Side-chain swaps in a nanobody against a Myroides DUF2185 protein

The site on this DUF2185 domain-containing protein from Myroides mixes two kinds of chemistry. Acidic side chains, which are costly to take out of water without a polar partner, lie beside hydrophobic ones on the strands, and a binder has to accommodate both. All structures and changes in binding described here are computed, and none is measured.

Target sequence: MKIENEQENKAVITSRDIINGKSFISYVYYDEDGDWQFFDGETIKEQDAAVISIQQILTLDTSLRNLPEMEIDTCVTRNSVGDTWQIG

Starting nanobody: DVQLVESGGGLVQAGGSLGLSCAASGTLSSLGIVGWYRQAPGKQREMVATSLSRRTQNYADSAKGRFTISRDNAKNTVYLQMNSLKPEDTAVYYCNYIRYLWGEDYDDYWGQGTQVTVSS

Modelled complex:
């Protein structure tokens, strides 16, 4: 799945720090249910999670359009906003 | 509104195993976080395990390697498999479900608990 082929109003999960611009998205998981997770690492705190739309997360970080074709239960990472996404 | 009912608690000998179940009265969102917490007499409630998805799970240090959280979406049920039980695992175990609303808002649902007693 390419993220730009998702419905704009589809709900995705991310963190408060990403929404507020205190950190950047370095971890993307297209999970076993076909849902998207956007975090600044693999570890999350439940109280820090937040739900927004595909349109909102793409507005927050336009570089997400450079995500590869994602298979179910696949994650990608990067070290900085300008870096190429790495499987794994 | 979601109601959670735990089952599977009981008395078990140290070194034994026990499987807990939590039945939800409605659909558990795939974007929601499910969890198990416990409270021993005279102690604060503590996290045991939480799960958003297969790769997105947390375990307390005391539970790592011994306990496994899982979820069956078709049955709206959450499980906790507890192996190598110790007397210090004796507690009331509570099921938890966090349903996120848009943004940072969420609903927080708790079961009534099931007693687990581990004898030496």
């Amino acid at each position: 799945m390419k993220i730009e082929n998702e419905q704009e109003n589809k709900a995705v999960i991310t963190s408060r720090d990403i929404i507020n611009g205190k950190s950047f998205i370095s971890y993307v998981y297209y999970d076993e249910d076909g849902d998207w997770q956007f975090f600044d690492g693999e570890t999350i705190k439940e109280q820090d999670a937040a739900v927004i739309s595909i349109q909102q997360i793409l507005t927050l970080d336009t570089s997400l359009r450079n995500l590869p074709e994602m298979e179910i239960d696949t994650c990608v990472t990067r070290n900085s906003v300008g870096d190429t996404w790495q499987i794994g | 509104d979601v109601q959670l009912v735990e089952s599977g608690g009981g008395l078990v000998q140290a070194g034994g195993s026990l499987g807990l179940s939590c039945a939800a009265s409605g659909t558990l969102s795939s974007l929601g976080i499910v969890g198990w917490y416990r409270q021993a007499p005279g102690k604060q409630r503590e996290m045991v395990a939480t799960s958003l998805s297969r790769r997105t799970q947390n375990y307390a240090d005391s539970a790592k390697g011994r306990f496994t959280i899982s979820r069956d979406n078709a049955k709206n049920t959450v499980y906790l498999q507890m192996n190598s039980l110790k007397p210090e695992d004796t507690a009331v175990y509570y099921c938890n479900y966090i349903r996120y609303l848009w943004g940072e808002d969420y609903d927080d649902y708790w079961g009534q608990g099931t007693q687990v007693t581990v004898s030496s």

Numbering runs sequentially along each chain, with no antibody scheme. Every swap is in the binder, and each variant is built on and compared with the incumbent, the best design so far.

S53→A with L101→G likely makes a tighter binder than the starting design. In CDR2, alanine gives up serine's hydrogen bond to target Q37, stays against target D31 and adds target Y29. Position 101 in CDR3 only grazes target V51 either way. Binder R55 gains a backbone hydrogen bond to target Y29 and binder Y106 meets target Q47, while binder T56 leaves target I44. Neither swap can be credited alone, and both are carried forward.

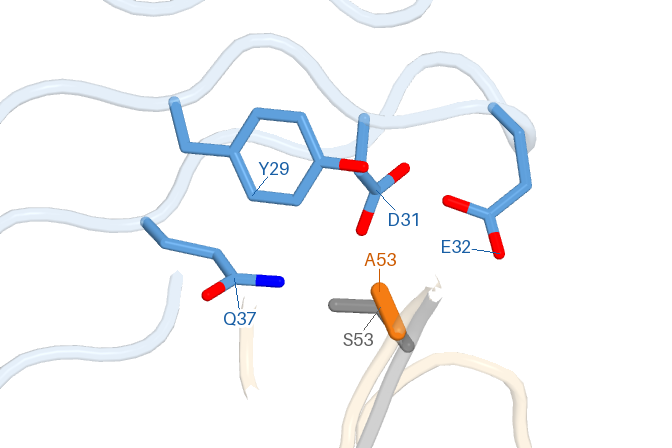
S53→A beside target Y29, D31, E32 and Q37, with the old side chain gray, the new one orange and target residues blue. Only one of the repeated predictions is pictured each time, with dashes for its possible hydrogen bonds; the description keeps to bonds found in a majority of the models.

E104→D is predicted to match the incumbent. The shorter CDR3 acid keeps both the packing and the salt bridge with target R16, so either length seems to serve. E104 stays.

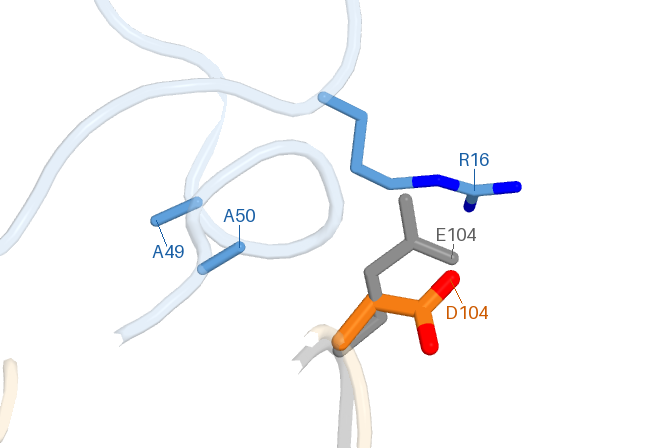
E104→D near target R16, A49 and A50.

The computed verdict on L31→G is greatly reduced binding. This CDR1 leucine rests on target A11, I13 and D35, and without it the nanobody cannot be placed reliably. Glycine probably leaves a hydrophobic patch uncovered and may loosen the loop.

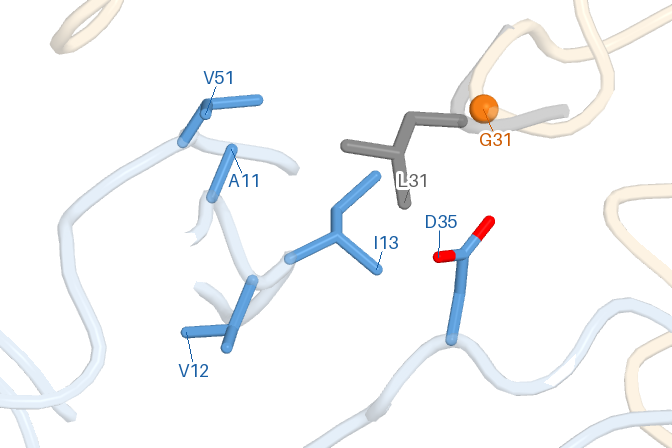
L31→G near target A11, I13 and D35.

On this prediction, R54→I with G103→Q would make binding much weaker. The arginine forms a salt bridge with target D73, and the glycine hydrogen-bonds to target V51, backbone to backbone. No trustworthy complex emerges, so lost charge pairing and crowding at the strand are only candidate causes.

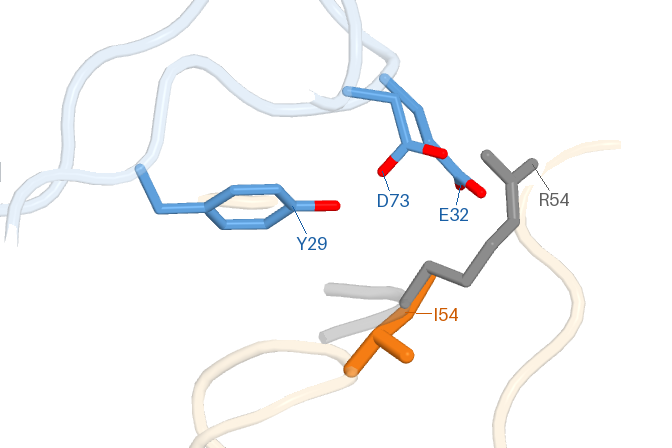
R54→I near target Y29, E32 and D73.

Following T50→R and R54→Y, the target is expected to be bound far worse than by the incumbent. Binder T50 only brushes target E46, whereas tyrosine at 54 cannot supply the salt bridge to target D73. Losing R54 is common to this variant and the previous one, but both have a second swap and an uncertain structure.

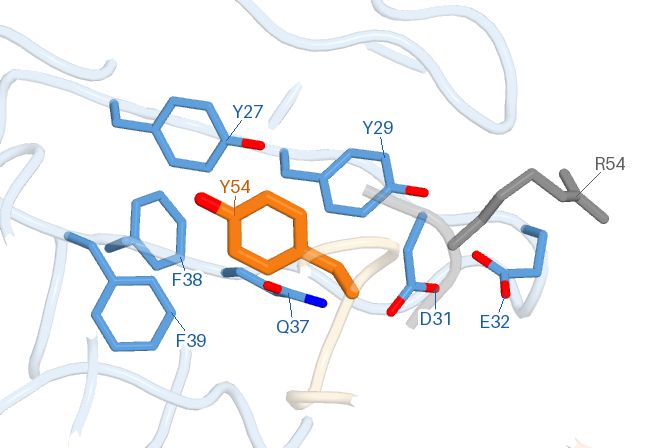
R54→Y laid onto the earlier design's pose, near target Y29, D31, E32 and Q37.

Modeling suggests that with Y106→Q the binder retains its affinity. Tyrosine's packing on target Q47 gives way to glancing contacts with target R16, E46 and Q47, and binder E104 loses its salt bridge. Neither interaction appears decisive here, and Y106 stays.

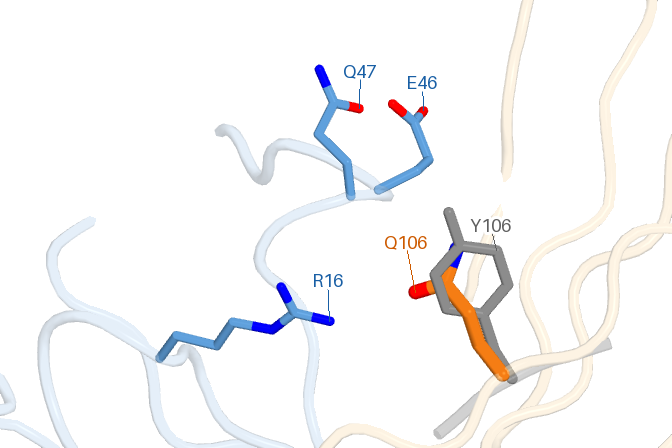
Y106→Q near target R16, E46 and Q47.

R55→I likely makes a far looser binder. The CDR2 arginine holds target D73 through a salt bridge and a hydrogen bond to its backbone, and also makes a backbone hydrogen bond with target Y29. Isoleucine lies against target Y29 and C75 but makes none of these bonds. New hydrogen bonds elsewhere, to target Y27 and D33, evidently do not compensate. This single swap argues for a positive hydrogen-bond donor facing target D73.

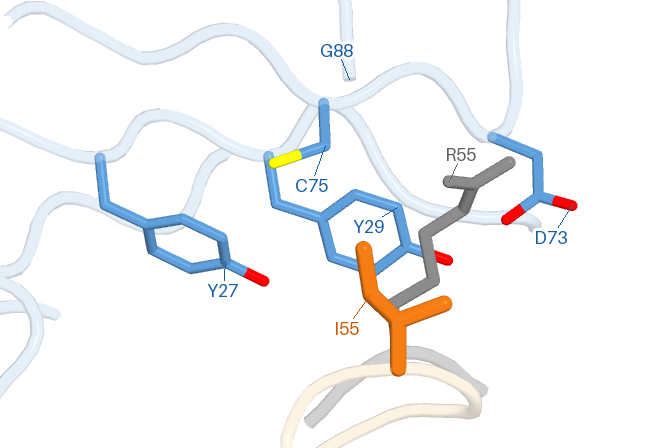
R55→I near target Y29, D73 and C75.

S30→T with I98→V outperforms the incumbent in the prediction. Both positions keep their partners: 30 touches target D33 and hydrogen-bonds to target D35, and 98 sits against target E46. Nearby, binder L31 reaches target V51 and binder E104 adds a backbone hydrogen bond to target R16, perhaps because the loops settle differently. Both swaps are carried forward.

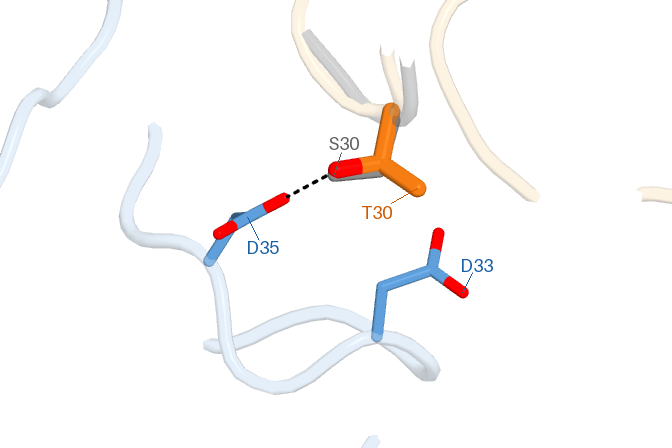
S30→T near target D33 and D35.

The modeled verdict on I33→W is improved binding. Isoleucine at this CDR1 position reaches only target E46, while tryptophan spreads across target I44, K45, E46 and A49. The broad ring plausibly covers more nonpolar surface, including the carbon stems of the charged residues. Binder L31 slips off target V51, but W33 joins the incumbent.

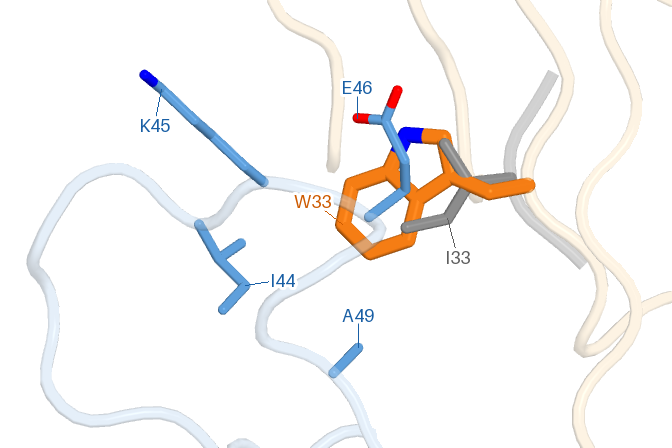
I33→W near target I44, K45, E46 and A49.

As predicted here, Y100→V with D105→K would make binding weaker. Valine keeps target A49 and V51 and adds target A50, but loses tyrosine's contact with target I13 and its hydrogen bond to the backbone of target E46. Binder Y106 picks up hydrogen bonds to the target backbone, apparently too little to offset this. Position 105 has no lasting contact either way, so the tyrosine's loss is the likelier cause, though the charge reversal could contribute.

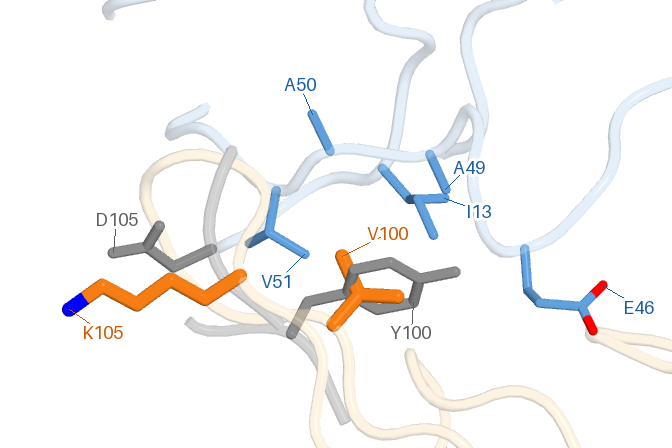
Y100→V and D105→K, with target I13, E46, A49, A50 and V51.

After W33→R and T56→L, the target is expected to be held far less well. Arginine retains only target E46 from the tryptophan's footprint. Leucine in CDR2 trades a hydrogen bond to target Q37 for packing on target Y27, Y29, Q37 and F39. Binder Y100 also loses its hydrogen bond and binder E104 its salt bridge, and either swap could be responsible.

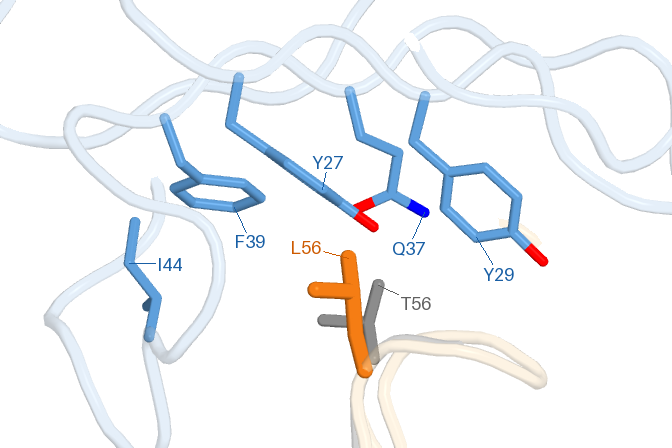
T56→L near target Y27, Y29, Q37 and F39.

Modeling suggests that affinity holds steady with T30→S and A53→S, both returns to starting residues. Binder S30 keeps the same contacts, and binder S53 regains the hydrogen bond to target Q37 while binder R55 loses its bond to target Y29. The exchange may roughly cancel, and the incumbent stands.

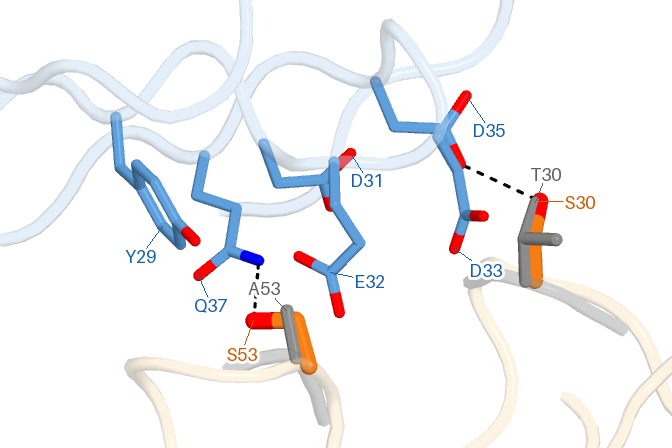
A53→S and T30→S, with target D31, D33, D35 and Q37.

T30→S alone likely makes the binder neither tighter nor looser. Either residue touches target D33 and hydrogen-bonds to target D35, so threonine's methyl looks dispensable. This points indirectly to I98→V as the source of the earlier paired gain, although the background has since changed. T30 stays.

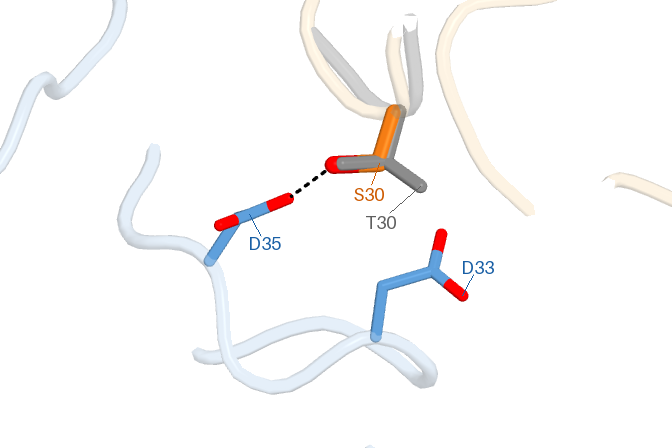
T30→S near target D33 and D35.

T56→I is predicted to fall far below the incumbent. Isoleucine is branched like threonine but has no hydroxyl, and it settles on target F39 and I44 without the hydrogen bond to target Q37. Binder A53, R54 and R55 each lose a contact too, suggesting that the small polar side chain helps position CDR2. The earlier leucine variant fits this reading.

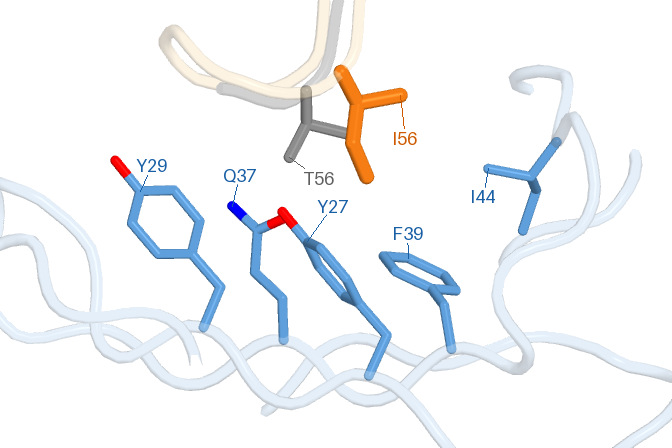
T56→I near target Q37, F39 and I44.

The computed verdict on L31→Y with A53→N is sharply reduced binding. Tyrosine keeps leucine's partners and adds hydrogen bonds to target A11 and D35, while asparagine moves from target D31 to target Y29 and Q37. Meanwhile binder R54, R55 and T56 lose hydrogen bonds to target E32, Y29 and Q37, respectively. The larger side chains may win their new contacts by displacing CDR2.

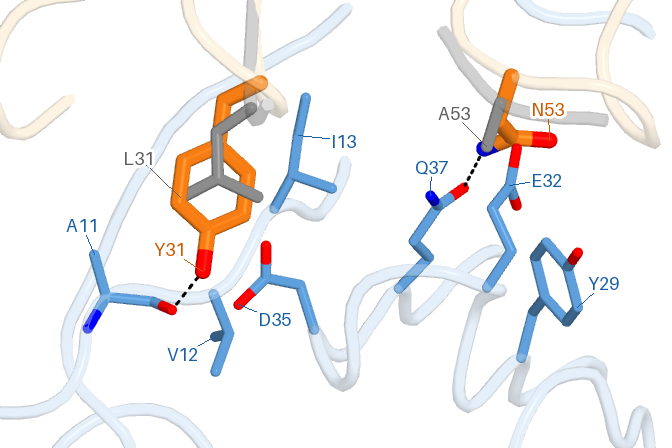
L31→Y and A53→N, with target A11, I13, Y29, D35 and Q37.

On this prediction, L52→E with G103→P would weaken binding greatly. The CDR2 leucine lies on target I13, Q37 and F39, a largely nonpolar setting for an acid. Proline lacks an amide hydrogen and restricts the backbone, which could break position 103's bond to target V51. With no dependable structure, both explanations remain inferences.

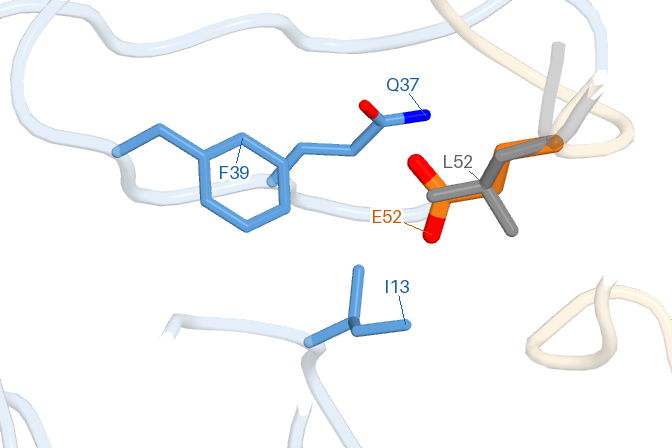
L52→E laid onto the earlier design's pose, near target I13, Q37 and F39.

Following W33→F, the target is expected to be bound about as well as by the incumbent. Phenylalanine keeps target I44 and E46 and lets go of target K45 and A49. An aromatic ring spanning the first pair seems sufficient, and W33 stays.

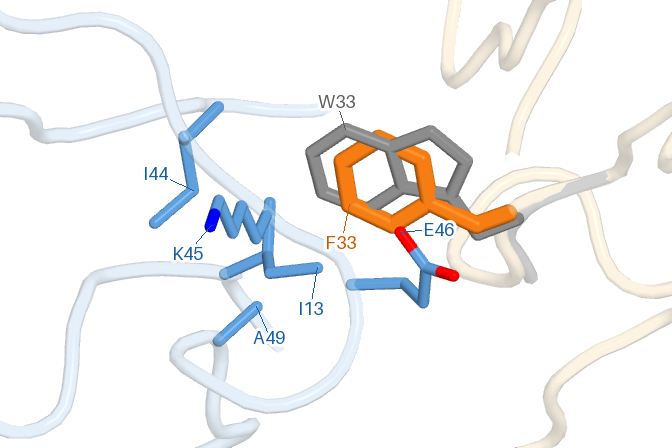
W33→F near target I44, K45, E46 and A49.

Modeling suggests that with T50→M and Y100→H the binder loses much of its affinity. Methionine makes fuller contact with target E46, but histidine, like valine before it, misses target I13 and the hydrogen bond to the backbone of target E46. Binder R54 and R55 also lose contacts. Tyrosine's reach probably matters, though neither replacement is tested alone.

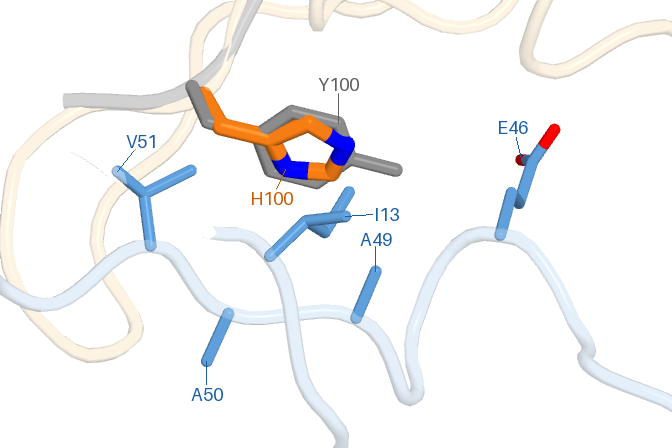
Y100→H near target I13, E46, A49 and V51.

The best design carries S30→T, I33→W, S53→A, I98→V and L101→G. It is predicted to bind far better than the start, with a confidently modeled interface.

Final sequence: DVQLVESGGGLVQAGGSLGLSCAASGTLSTLGWVGWYRQAPGKQREMVATSLARRTQNYADSAKGRFTISRDNAKNTVYLQMNSLKPEDTAVYYCNYVRYGWGEDYDDYWGQGTQVTVSS

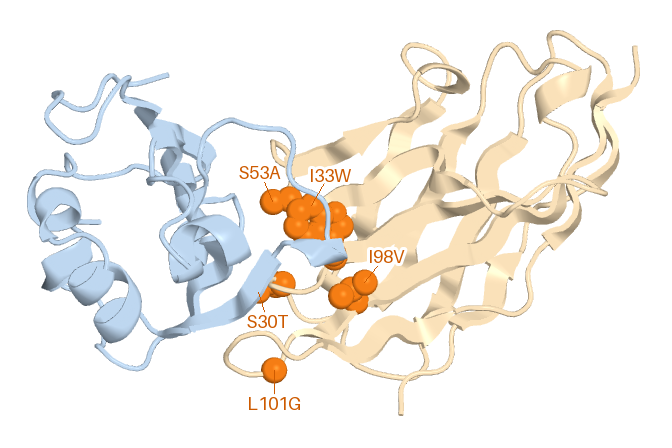
The final complex, with the target pale blue, the binder pale orange and side chains that differ from the start as orange spheres.

The predictions favor a binder that covers the target's nonpolar patches while keeping its CDR2 polar bonds in place. Single swaps support leucine at 31 over target A11 and I13, an aromatic ring at 33 across target I44 and E46, arginine at 55 facing target D73, and threonine at 56 bonded to target Q37. Paired swaps suggest, less firmly, keeping binder L52, R54, V98, Y100 and G103. Binder Y37, N58 and W102 also contact the target but are untested.

There is modeled latitude for serine or threonine at 30, alanine or serine at 53, either acid at 104, and glutamine at 106. The changes to avoid are stripping the side chain from 31, making 55 or 56 aliphatic, and probably charging 52 or enlarging 103. Added contacts are not predicted to pay when they come at the cost of CDR2's network of hydrogen bonds and salt bridges.